Interviewer: The target is PTS sugar transporter subunit IIA from Bacillota: MVGIVIISHGKLATNIMSTIKLFTKDVENVKTLDLTQDLGPEEFMQNLKTAVDEVNTGQGVLVMADLFGGTPANSAWKIISSSQDICCITGVNLGMVLEVLFQRKENKKLSKLLKLAKEAGTNSIKVLEPIESN

The starting minibinder is: NIEEEVKEEVKELLKKGNLTVAELVIIFFFKFYEKKAKEGKEEGKTNEEIIEEVKDKIDKVKDVIIKEVEEARQ

Predicted structure:
Amino acid sequence: MVGIVIISHGKLATNIMSTIKLFTKDVENVKTLDLTQDLGPEEFMQNLKTAVDEVNTGQGVLVMADLFGGTPANSAWKIISSSQDICCITGVNLGMVLEVLFQRKENKKLSKLLKLAKEAGTNSIKVLEPIESN
Amino acid sequence: NIEEEVKEEVKELLKKGNLTVAELVIIFFFKFYEKKAKEGKEEGKTNEEIIEEVKDKIDKVKDVIIKEVEEARQ
Repeated sequence: MVGIVIISHGKLATNIMSTIKLFTKDVENVKTLDLTQDLGPEEFMQNLKTAVDEVNTGQGVLVMADLFGGTPANSAWKIISSSQDICCITGVNLGMVLEVLFQRKENKKLSKLLKLAKEAGTNSIKVLEPIESN
Repeated sequence: NIEEEVKEEVKELLKKGNLTVAELVIIFFFKFYEKKAKEGKEEGKTNEEIIEEVKDKIDKVKDVIIKEVEEARQ
């Protein structure tokens, strides 16, 4: 089972998983890391390495970050540059997380889950047009 | 049989648009929730009890949803 680490500025990662738990019980092997104002980049990096190791079953880890260019994503970027068993995607949303959680139970490879995450995260963004009636 | 009903409805929904597993699970979650919330309110169930029943029902059908999405994408 591919492990999951969700990382964010503030409590977004924690609150994403609180929301996910309303819809499913299948939340094993997931860690959240919140970058609060009292954490420096180096301490966050160490926490990220620990979380990645804790969820890695040997099937790889998908790191899901809030913002491209932020400290969480940049920390993940440094880790994935030295490891082939870890991937990172930014712009995390509920659709992305839900899709990965359901799909990883089918023993899908990390590279496949990464593609599914991007597709689902993008596809979850819809403009709702008015319903016309005569 | 709930699994057969979900299977046929998933096939119909996928004809109308490109839906992900997550989106289909959410569609069925709220479909089941609306029905059970009406029945559960009359039986004095809490909203938390209703949600747990819906999660159990989703667990029964999620593998069918996953299979149908995979087949539709081949």

Designer: All structures and outcomes here are predictions, so real binding may differ.

Interviewer: Binder F29 rests against target F23, and binder D63 sits near target E106. Is F29->W/D63->G bad news for binding?

Designer: No, it's predicted to be good news, and this becomes the working design. W29 keeps the F23 contact and adds a hydrogen bond to its backbone, while G63 makes no steady contact. Either the indole's bond or relief of charge repulsion could explain the gain.

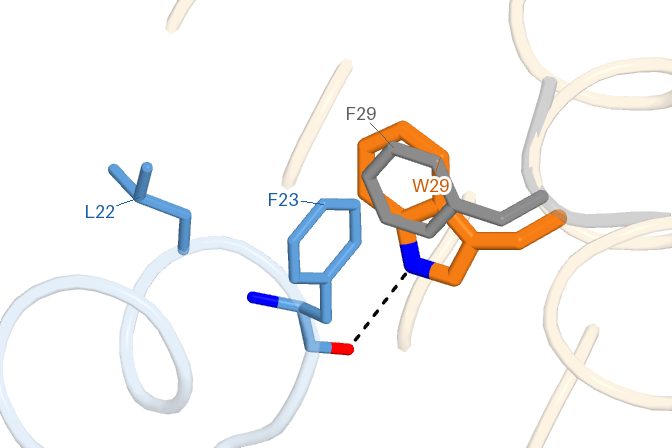
F29->W beside target L22 and F23, with the old side chain gray, the new orange and target residues blue. Only one of the repeated predictions is pictured each time, with dashes for its possible hydrogen bonds; a bond that most other predictions lack is treated as absent in the text.

Interviewer: Binder I2 has no steady target contact, while E23 hydrogen-bonds to target N123 and salt-bridges target K126. Does I2->L/E23->D leave affinity intact?

Designer: Yes, predicted affinity is about the same, so the working design stays. L2 also lacks contacts. The shorter D23 keeps the salt bridge, and the binder's lost contacts with N123 seem to cost little.

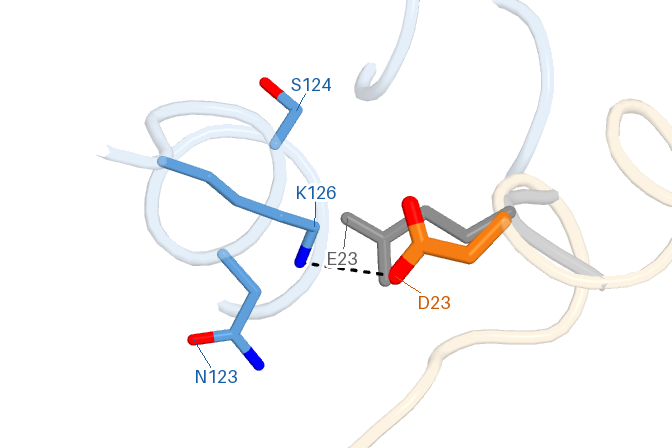
E23->D beside target N123, S124 and K126.

Interviewer: Binder N18's backbone bonds to target N123. Binder K55 bonds to target K21's backbone and lies against L22, F23 and K25. What happens to affinity with N18->K/K55->R?

Designer: It holds steady in the prediction, and neither swap is kept. K18 only grazes N123, while R55 bonds to the target backbone at K21 and L22. Arginine plausibly fills lysine's role as a long, positive hydrogen-bond donor.

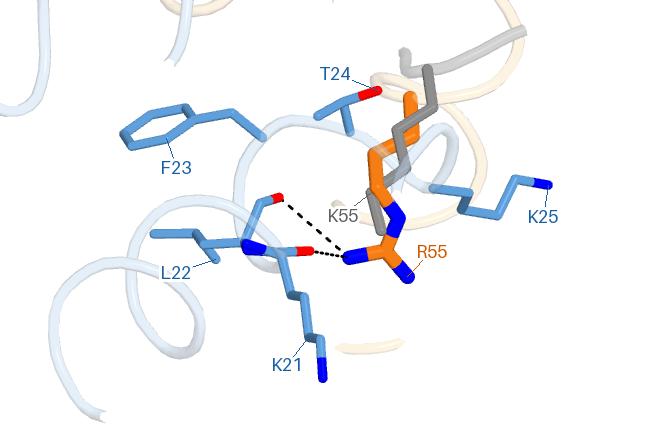
K55->R beside target K21 through K25.

Interviewer: Binder F30 leans on target F23, with K55 along that same stretch. Is F30->V/K55->S bad news?

Designer: Yes, predicted binding is far worse. V30 no longer reaches F23, and S55 bonds to target L22's backbone but loses lysine's packing. Smaller side chains probably leave this patch poorly covered, though neither swap is isolated.

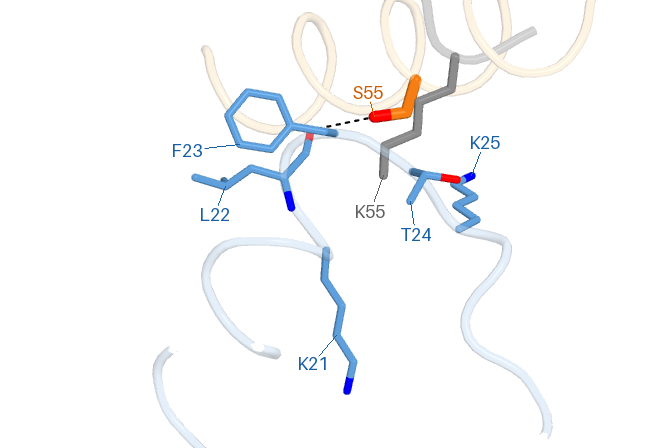
K55->S beside target K21 through K25.

Interviewer: Binder E23 pairs with target N123 and K126, and binder I51 brushes target L22. Does E23->L/I51->F leave affinity intact?

Designer: Yes, modelled affinity is intact, and the working design stays. L23 gives up both polar bonds, while F51 settles against L22. The added packing may offset the loss, or both may matter little.

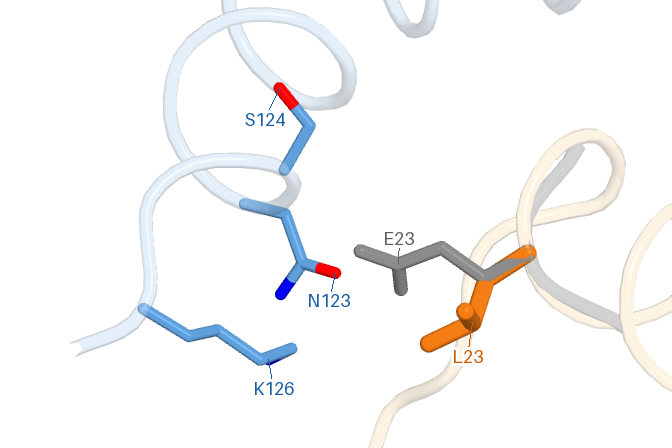
E23->L beside target N123, S124 and K126.

Interviewer: Binder T20, in a loop, touches target A120 and N123, and binder R73 salt-bridges target E119. What happens with T20->L/R73->W?

Designer: Predicted affinity falls sharply, and the binder has no reliable placement from which to read contacts. Leucine may crowd the loop, and tryptophan cannot replace the charge pair.

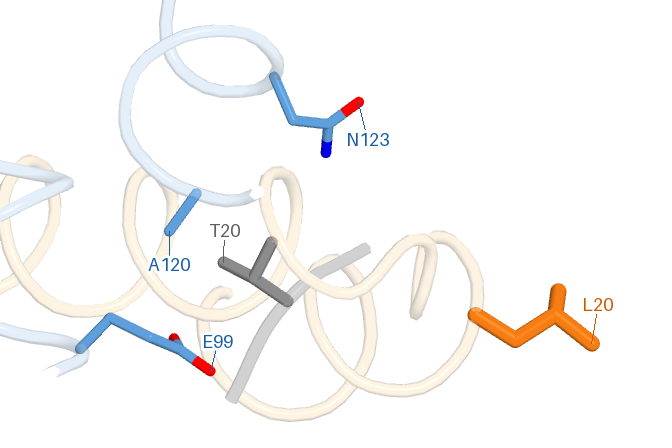
T20->L overlaid on the working design's pose, beside target E99, A120 and N123.

Interviewer: Binder E23 and E52 form salt bridges with target K126 and K25, respectively. Is E23->I/E52->Q bad news?

Designer: Yes, very bad news in the prediction, which leaves the binding arrangement uncertain. Removing two charge pairs may be too much. Since the variant with L23 holds up, suspicion also falls on Q52, or on isoleucine's branching within a helix.

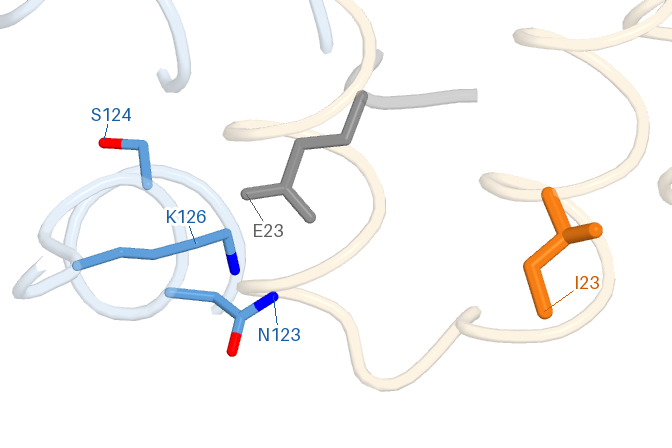
E23->I overlaid on the working design's pose, beside target N123, S124 and K126.

Interviewer: In the binder's second helix, V25 touches target F102, and I26 touches target F23 and L98. Does V25->M/I26->A leave affinity intact?

Designer: No, computed affinity drops steeply. M25 still meets F102, but A26 loses both partners, and the binder's contacts with target N123 disappear. Alanine probably leaves a hole in the hydrophobic center.

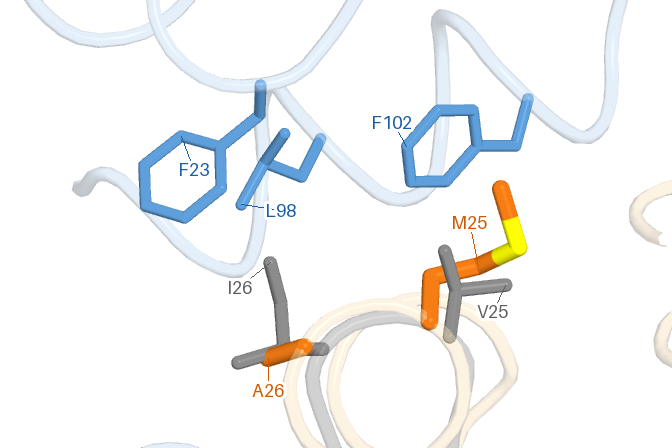
V25->M/I26->A beside target F23, L98 and F102.

Interviewer: Binder V21 touches target F102 and bonds through its backbone to target E99, while binder I51 skims target L22. What happens with V21->A/I51->P?

Designer: Predicted affinity plunges, and no dependable complex emerges. Proline may disrupt the binder's third helix, and alanine offers less packing surface.

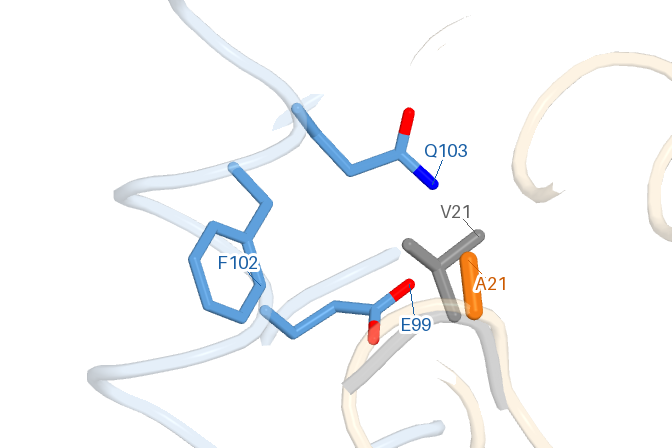
V21->A overlaid on the working design's pose, beside target E99, F102 and Q103.

Interviewer: Binder L19 grazes target N123, and K55 spans the target stretch from K21 to K25. Is L19->M/K55->D bad news?

Designer: Yes, expected binding is weaker. M19 has no steady contact, D55 hardly reaches the target, and binder W29 loses its hydrogen bond. Aspartate is short and cannot donate to a backbone carbonyl, which likely contributes.

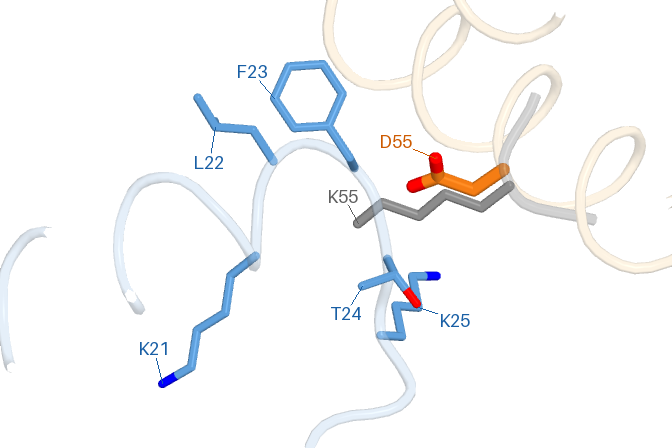
K55->D beside target K21 through K25.

Interviewer: Binder V25 and K62 both touch target F102, and K62 salt-bridges target D26. Does V25->M/K62->R leave affinity intact?

Designer: Predicted affinity actually increases, and this becomes the working design. Both new residues keep those contacts, and R62 also lies against target K105. Arginine's broad tip or methionine's flexible reach may fit better, but their contributions aren't separated.

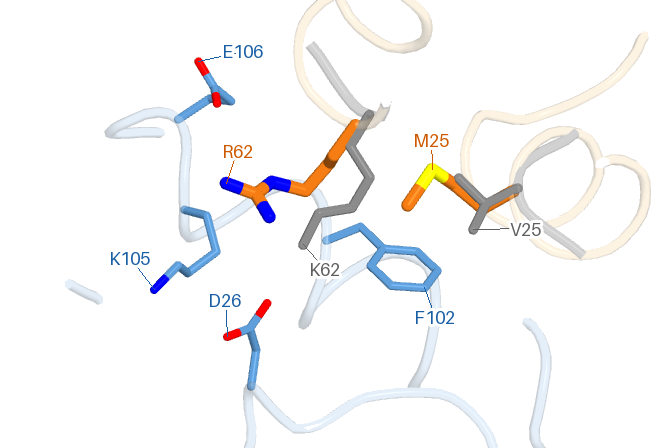
V25->M/K62->R beside target D26, F102, K105 and E106.

Interviewer: Binder V21 now touches target Q103 while bonding to E99, and binder E52 pairs with target K25. What happens with V21->I/E52->Q?

Designer: Affinity is predicted to fall. I21 keeps its contacts and adds packing against E99, but neutral Q52 only brushes K25, and the binder's contacts with target N123 vanish. The missing salt bridge is a plausible cause, as is extra bulk shifting the neighboring loop.

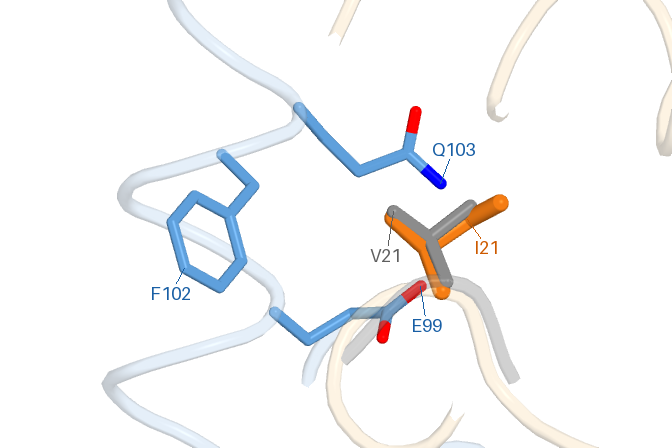
V21->I beside target E99, F102 and Q103.

Interviewer: Binder E52 pairs with target K25, while R62 pairs with target D26 and touches F102 and K105. Is E52->T/R62->K bad news?

Designer: Yes, modelled binding is much weaker. T52 loses its contact, and K62 keeps only the salt bridge. Both may contribute, although every variant that removes E52 fares worse, suggesting its charge matters.

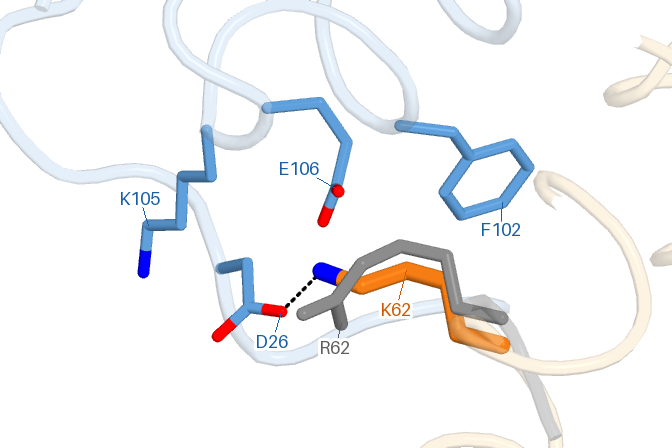
R62->K beside target D26, F102, K105 and E106.

Interviewer: Binder T20 touches target A120 and N123, and binder W29 both touches and bonds to target F23. Does T20->N/W29->F leave affinity intact?

Designer: No, predicted affinity drops. N20 meets target E99 and A120, and F29 packs without the hydrogen bond. That fits a useful role for the indole, though the loop swap may share the blame.

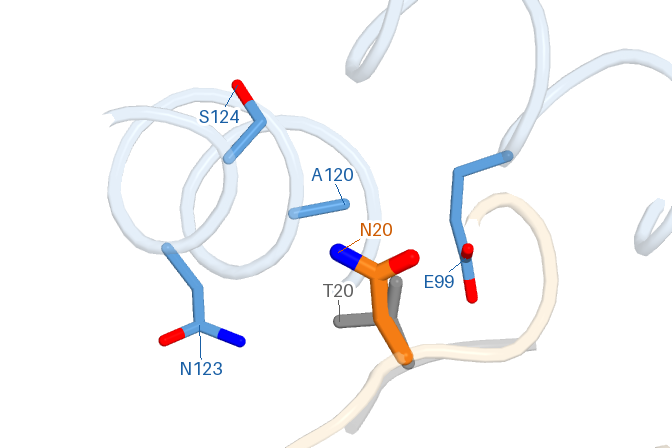
T20->N beside target E99, A120, N123 and S124.

Interviewer: Binder W29 and K55 bond to the target backbone at F23 and K21, respectively. What happens with W29->Y/K55->W?

Designer: Computed affinity falls. Y29 bonds to the backbone of target L22, and W55 to those of L22 and F23, with packing retained, so these contacts don't explain the decline. Binder R62 does lose its salt bridge to target D26, which may matter.

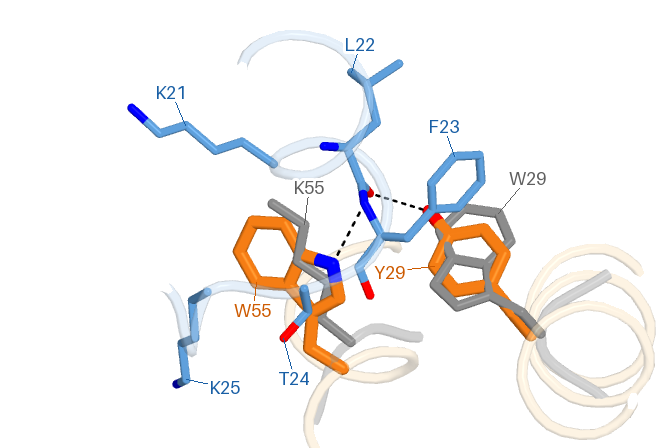
W29->Y/K55->W beside target K21 through K25.

Interviewer: Binder K55 bonds to target K21 and lies along L22 through K25, while binder D56 salt-bridges target K25. Is K55->I/D56->W bad news?

Designer: Yes, predicted binding suffers greatly. I55 keeps some packing but no hydrogen bond, W56 has no steady contact, and binder W29's bond moves from target F23 to L22. Losing two polar anchors is the likely reason.

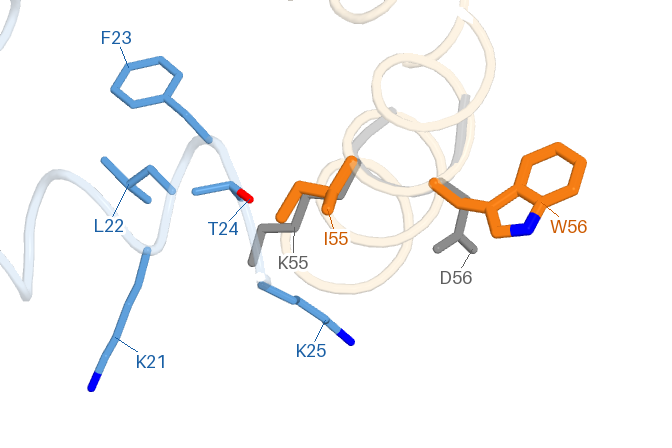
K55->I/D56->W beside target K21 through K25.

Interviewer: Which design comes out best?

Designer: The one carrying V25->M/F29->W/K62->R/D63->G, predicted to bind far better than the start, with a confidently modelled interface: NIEEEVKEEVKELLKKGNLTVAELMIIFWFKFYEKKAKEGKEEGKTNEEIIEEVKDKIDKVRGVIIKEVEEARQ

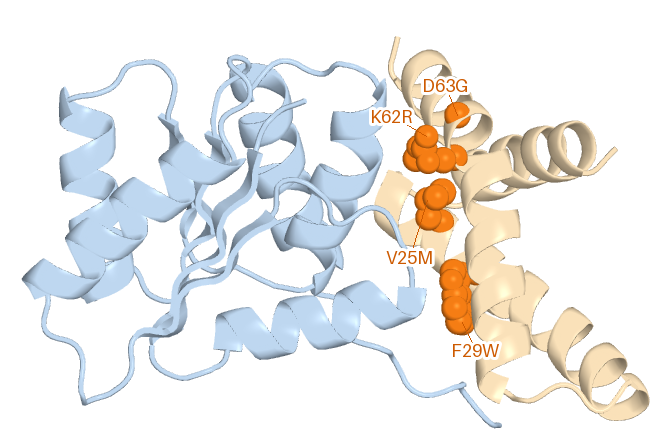
The final complex, with the target pale blue, the binder pale orange and the changed side chains as orange spheres.

Interviewer: What does this target want from a binder?

Designer: The predictions favor a substantial hydrophobic face, with binder A22, M25, I26, W29 and F30 covering target F23, L98 and F102, and W29 also bonding to the target backbone. Nearby, the binder backbone at V21 and A22 bonds to target E99.

Around that center, they favor acidic residues at binder 52 and 56 for target K25, a long positive donor at 55, and arginine at 62 for target D26. The best design also keeps small T20 and charged R73, and has no acid at 63 facing target E106. Binder position 23 appears more forgiving, accepting aspartate or leucine in the pairs seen.

Because the swaps come in pairs, individual roles remain inferences. Still, the predictions argue against shrinking the central hydrophobic residues, shortening position 55, putting proline in a helix, or removing the acids that hold target K25.